# Side-chain changes in a minibinder against a STAS domain-containing protein

The target was a STAS domain-containing protein.

Target sequence: MTSQAGISEVEAGVLHLSGVLDYRSGPQLRAEGRSLIAATQAPRLVLDCSAVEKSSSVGLSLLLSFLRDADQAKKPLEIRGLPKDMRDIAKVSDLQEILPLKD

Starting binder: FDLEKLSPLDRRLYFAAVRMAAWEARQLARHKRIRRSGAEPLDVIERKIRDAARGLRFVIQTVRAILN

Co-folded model of the target and the binder:
Amino acid sequence: MTSQAGISEVEAGVLHLSGVLDYRSGPQLRAEGRSLIAATQAPRLVLDCSAVEKSSSVGLSLLLSFLRDADQAKKPLEIRGLPKDMRDIAKVSDLQEILPLKD
Amino acid sequence: FDLEKLSPLDRRLYFAAVRMAAWEARQLARHKRIRRSGAEPLDVIERKIRDAARGLRFVIQTVRAILN
Repeated sequence: MTSQAGISEVEAGVLHLSGVLDYRSGPQLRAEGRSLIAATQAPRLVLDCSAVEKSSSVGLSLLLSFLRDADQAKKPLEIRGLPKDMRDIAKVSDLQEILPLKD
Repeated sequence: FDLEKLSPLDRRLYFAAVRMAAWEARQLARHKRIRRSGAEPLDVIERKIRDAARGLRFVIQTVRAILN
């Protein structure tokens, strides 16, 4: 079995997003990410996207949802390691100004 | 529905999600034109259409969640 999409807290405040982000994995990732963001004791969050294998508009939609979850929990979120295919979608959709990208 | 009731961040997220939905809708339309033209094998283009339609539904659900 090839790697499956996942999200987990690998260190305090560091969420690791991995795998193929599409309509099949989207709902599970949305629910799991929301729970991790709400439950973490860390006051600031990093979403590490470096292990994302493939994405789509679903992947970008997940990022927006996680930003909302983090804001509701009052935990600032940074996004790191965004792969080229996700950066390209963000550019054509004019999302760069809203995504807190750090390298 | 009242955009003024959304927080500043939720309003920005709403418009961002709408832009993504519009982009995905354009991809779906492009795939349907390709199917009509016969430029790609039918099984390939039908998969692309199916994936785009399901992706669009997911993005629209994100928009609806922000409005709640």

All structures and outcomes here were computed, and none was tested experimentally.

## Contacts along both binder helices

The first candidate carried F58M in helix 2, where the binder's Phe58 lay against target Gly26, Pro27, Val58, Ser61 and Leu62. It was predicted to bind far more weakly than the starting design. Methionine reached only Val58, suggesting that a thin, flexible chain could not cover the surface spanned by the ring.

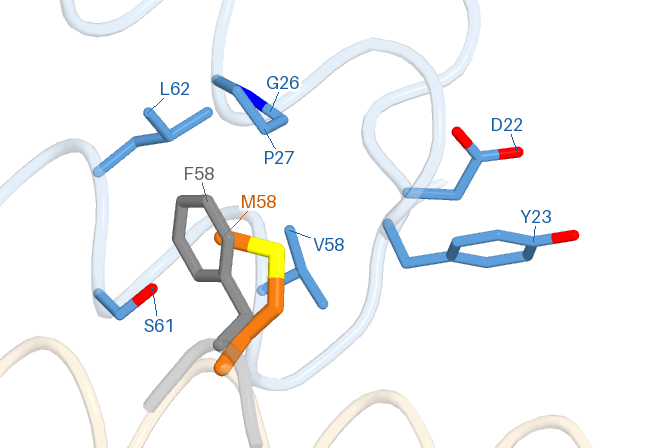
F58M near target Gly26, Pro27, Val58, Ser61 and Leu62, with the old side chain gray, the new one orange and target residues blue. In every panel, a dashed line is a polar contact in that particular model; the discussion ignores those that don't recur across predictions.

In helix 1, R12V replaced an arginine that hydrogen-bonded to the backbone of target Glu97 and touched Ile98. The calculation disfavored it. Valine still met Ile98 but could not make the hydrogen bond, a likely source of the penalty.

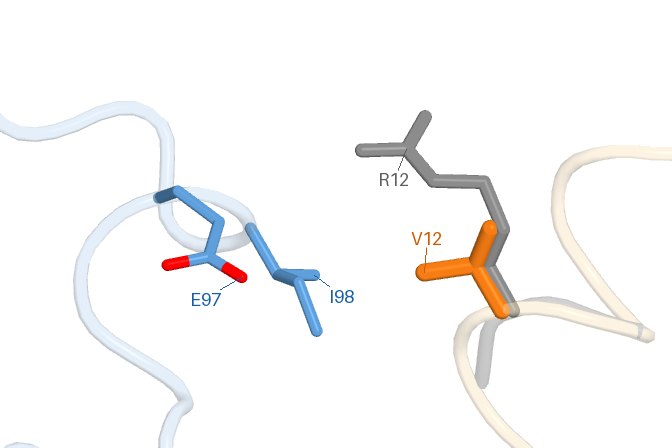
R12V beside target Glu97 and Ile98.

M20Q changed a helix 1 methionine nestled among target Leu60, Ser61, Leu64 and Leu95. Predicted affinity was much lower. Glutamine gained a hydrogen bond to the backbone of target Ser57 but lost Leu64, and its polar amide was probably a poor match for the surrounding leucines.

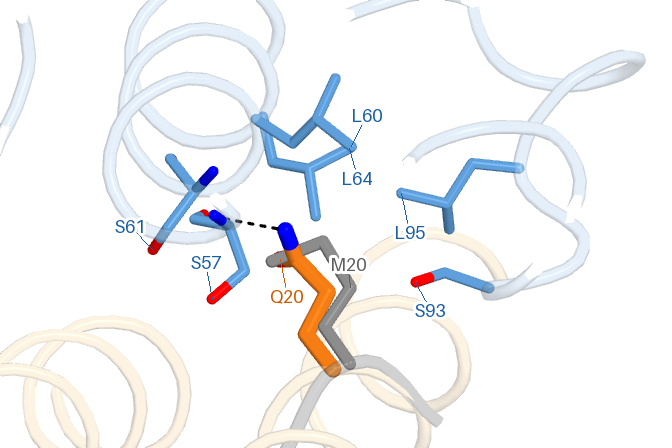
M20Q among target Ser57, Leu60, Ser61, Leu64 and Leu95.

Near the end of helix 2, I66E replaced an isoleucine that rested against target Arg68 and hydrogen-bonded to it through the binder backbone. This candidate ranked worse. Glutamate formed salt bridges with target Arg30, Arg34 and Arg68, but sat near the like-charged Asp69. Contacts lost elsewhere, including that of binder Leu13 with target Ile98, may have outweighed the bridges.

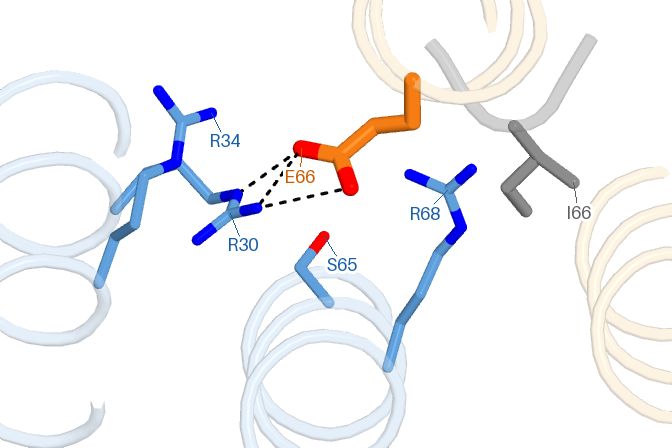
I66E with target Arg30, Arg34, Ser65 and Arg68.

## Around target Tyr23 and Arg68

G55D added a side chain to helix 2 where glycine had only grazed target Tyr23 and Val58. The candidate was predicted to bind far more tightly and became the parent sequence. Aspartate contacted both residues and hydrogen-bonded to target Ser56 and the Tyr23 backbone. Binder Asp51 also gained a hydrogen bond to target Tyr23 and a salt bridge to Arg24. The short carboxylate appeared to anchor this part of the helix to the target's loops.

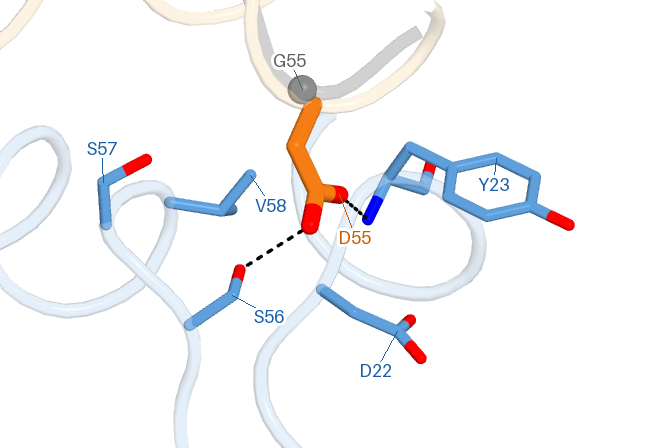
G55D near target Tyr23, Ser56 and Val58.

On this new parent sequence, L13E altered a helix 1 leucine touching target Leu64, Arg68 and Ile98. Predicted affinity was about the same, and the change was not kept. Glutamate retained Leu64 and formed a salt bridge with Arg68, perhaps offsetting the loss of Ile98 and repulsion from target Asp71.

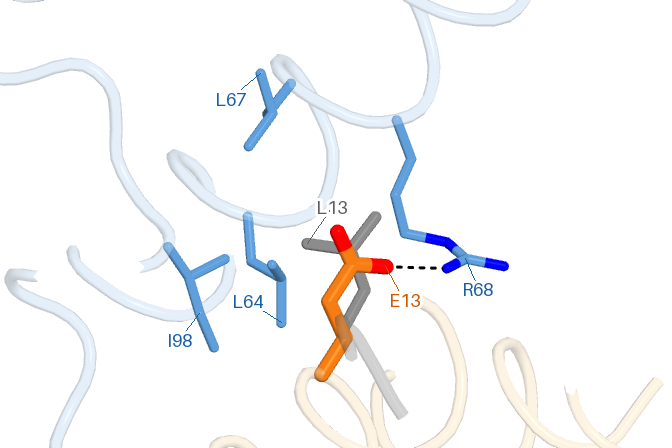
L13E beside target Leu64, Leu67, Arg68 and Ile98.

D55F put a ring in place of the aspartate bonded to target Tyr23 and Ser56. It ranked far worse than the parent sequence. Phenylalanine touched target Asp22, Ser56 and Val58, but this apparently could not replace the hydrogen bonds. The bond from binder Asp51 to target Tyr23 also disappeared.

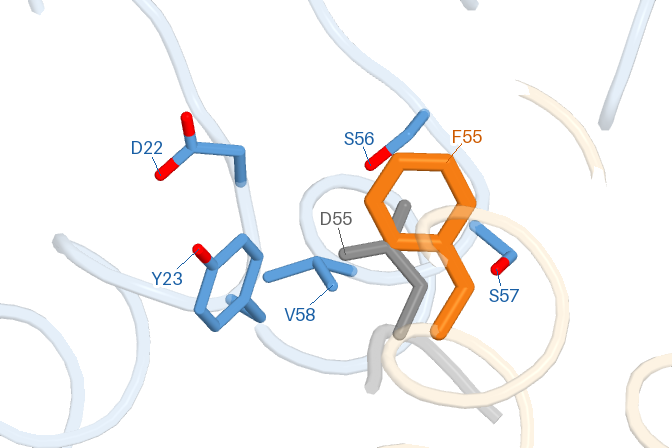
D55F among target Asp22, Tyr23, Ser56 and Val58.

I66E was then repeated with binder Asp55 present, again replacing the isoleucine against target Arg68. The calculation disfavored it here too. Glutamate paired with target Arg30 and Arg34 and hydrogen-bonded to Ser65. As before, binder Leu13 lost target Ile98, and binder Arg19 lost its bond to target Asp94. Surface salt bridges compete with water and may have repaid too little.

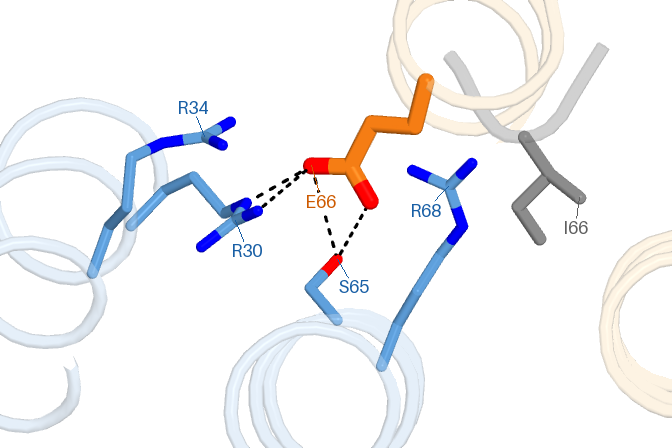
I66E near target Arg30, Arg34, Ser65 and Arg68.

With D55H, histidine took over from the aspartate that linked target Tyr23 and Ser56. Binding was predicted to be weaker. Histidine stayed in contact with both and with target Val58, yet made neither hydrogen bond, so polarity without suitable geometry seemed insufficient.

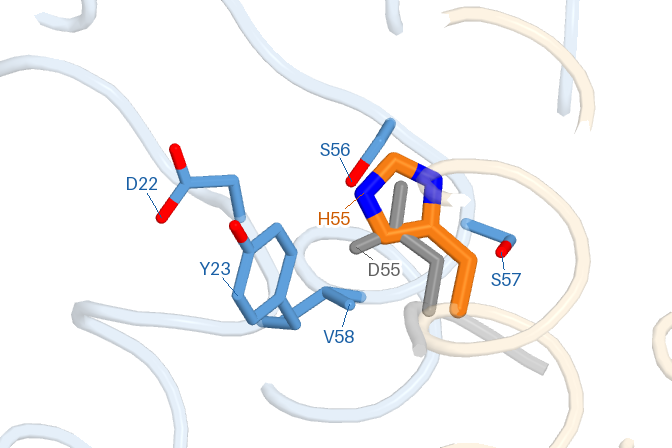
D55H beside target Tyr23, Ser56 and Val58.

D55L exchanged the same hydrogen-bonding aspartate for a similarly branched, nonpolar residue. Predicted affinity fell sharply. Leucine touched only target Ser56, and binder Trp23 lost contact with target Ser57 and Ile89. Together, the variants suggested that position 55 depended on aspartate's hydrogen bonds more than on filling space.

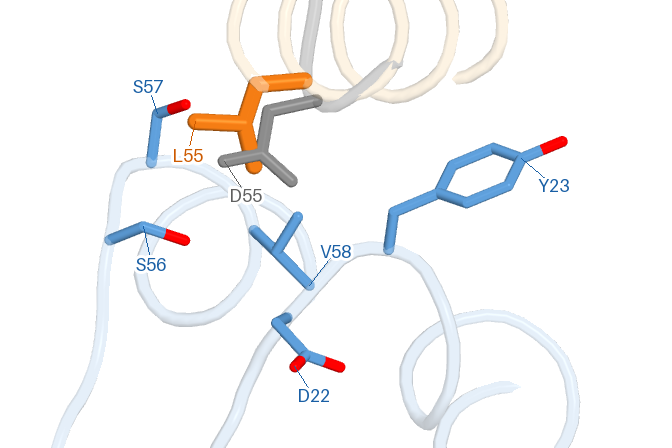
D55L with target Tyr23, Ser56 and Val58.

One residue earlier, R54I replaced an arginine that lay along target Tyr23 and hydrogen-bonded to it. The candidate was strongly disfavored by the calculation. Isoleucine kept the contact without the bond, and several helix 1 contacts vanished. A short, branched side chain may have fitted the tyrosine ring poorly.

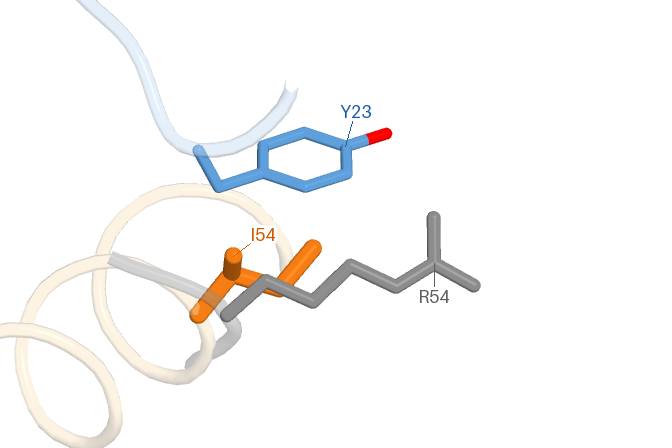
R54I beside target Tyr23.

## The nonpolar center and its borders

F58L returned to the binder ring that covered target Gly26, Pro27, Val58, Ser61 and Leu62. It was predicted to bind more weakly than the parent sequence. Leucine kept Pro27 and Val58 and reached target Tyr23, but gave up the rest. As with methionine, hydrophobicity alone did not seem to substitute for a broad, flat ring.

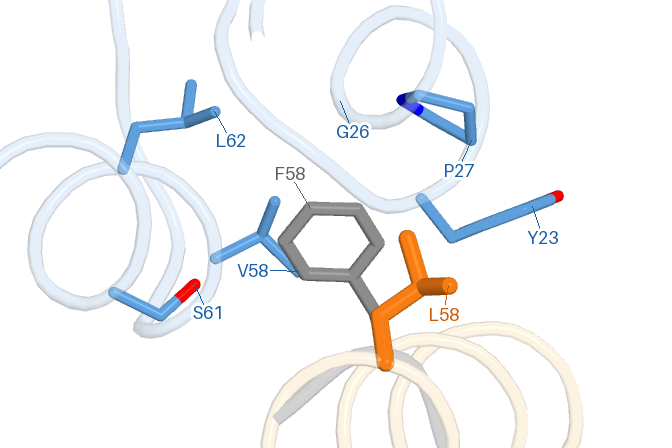
F58L among target Tyr23, Gly26, Pro27, Val58, Ser61 and Leu62.

R19D reversed the charge of a helix 1 arginine that hydrogen-bonded to the target backbone at Ser93 and Asp94. The candidate ranked worse. Aspartate scarcely reached Ser93, and probably lacked both the length and the donor groups needed to engage that backbone.

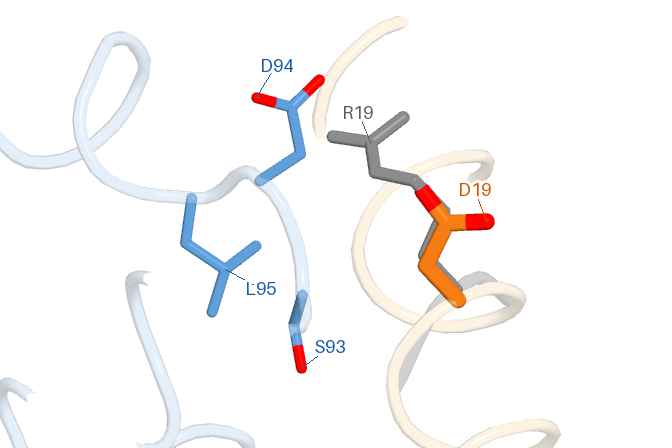
R19D near target Ser93, Asp94 and Leu95.

M20L revisited the methionine set against target Leu60, Ser61, Leu64 and Leu95. Predicted affinity was higher, and this candidate became the parent sequence. Leucine contacted target Ser57, Leu60 and Ser61, while binder Leu13 gained target Leu67 and binder Ala16 gained target Ile98. Unlike glutamine, leucine kept the site nonpolar, and its compact shape may have let helix 1 settle more closely.

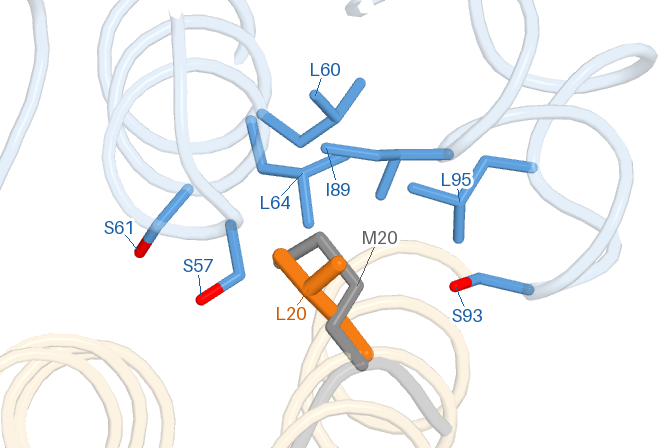
M20L among target Ser57, Leu60, Ser61, Leu64 and Leu95.

R54W replaced an arginine that, in this parent sequence, touched target Tyr23 without a hydrogen bond. The ranking was essentially unchanged, so arginine stayed. Tryptophan also lay against Tyr23. Its ring, like arginine's flat tip, may have offered a face that isoleucine lacked, although isoleucine was tried on a different parent sequence.

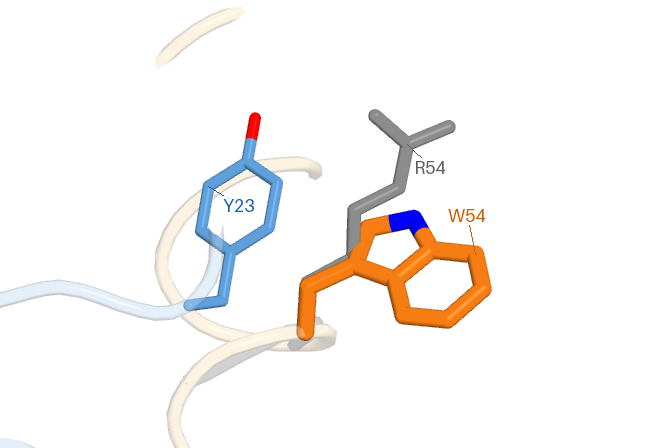
R54W beside target Tyr23.

V59L enlarged a helix 2 side chain in contact with target Ser57. The calculation showed no clear preference, and valine was retained. Leucine met the same serine, so its extra bulk apparently found nothing more to engage.

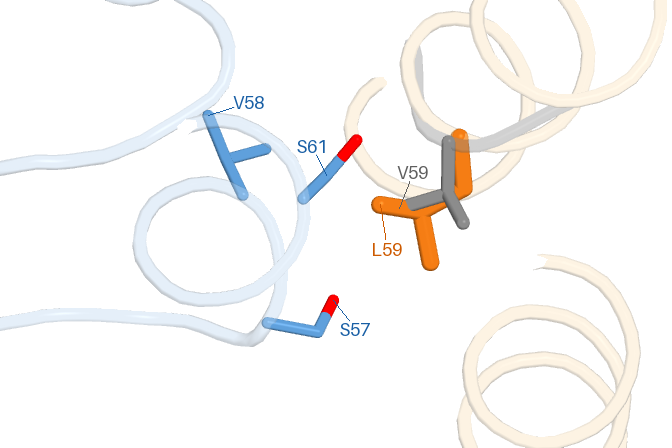
V59L near target Ser57, Val58 and Ser61.

V59G removed that valine side chain from beside target Ser57 altogether. This candidate was predicted to bind about as well as the parent sequence and was not carried forward. Glycine only brushed target Ser61, suggesting that the valine's contact had contributed little.

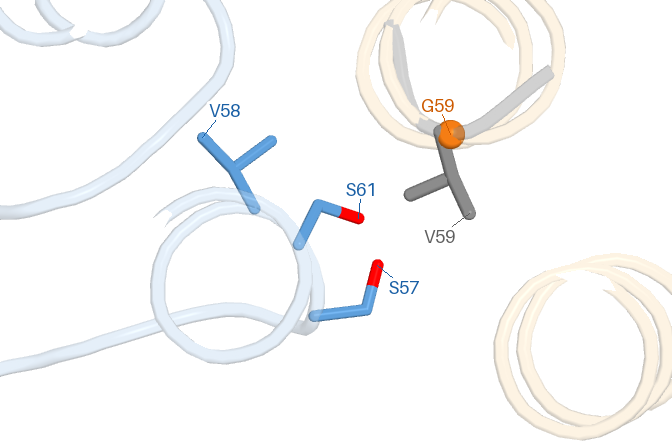
V59G near target Ser57, Val58 and Ser61.

## The interface as a whole

The best design combined G55D and M20L and was predicted to bind far better than the start.

Final binder: FDLEKLSPLDRRLYFAAVRLAAWEARQLARHKRIRRSGAEPLDVIERKIRDAARDLRFVIQTVRAILN

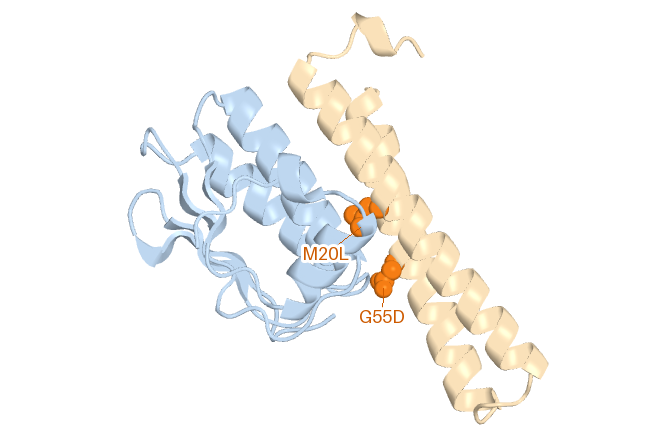
The final complex, with the target pale blue, the binder pale orange and the G55D and M20L side chains as orange spheres.

On binder helix 2, the predictions favored aspartate at position 55, hydrogen-bonded to target Tyr23 and Ser56, and phenylalanine at 58, spread over the patch around target Pro27 and Leu62. Position 54 accepted arginine or tryptophan against target Tyr23, while 59 tolerated both leucine and glycine. On helix 1, they favored a nonpolar residue at 20, with leucine ahead of methionine, and arginines at 12 and 19, long enough to reach the target's Ser93 to Ile98 stretch.

The calculations argued against glycine or bulky residues at binder position 55, aliphatic replacements at 58, isoleucine at 54, a polar amide at 20 and the shorter side chains tried at 12 and 19. Adding glutamate for salt bridges brought no predicted gain at 13 and a penalty at 66. Overall, they favored a closely fitted nonpolar center bordered by well-placed hydrogen bonds to the target's backbone and loops.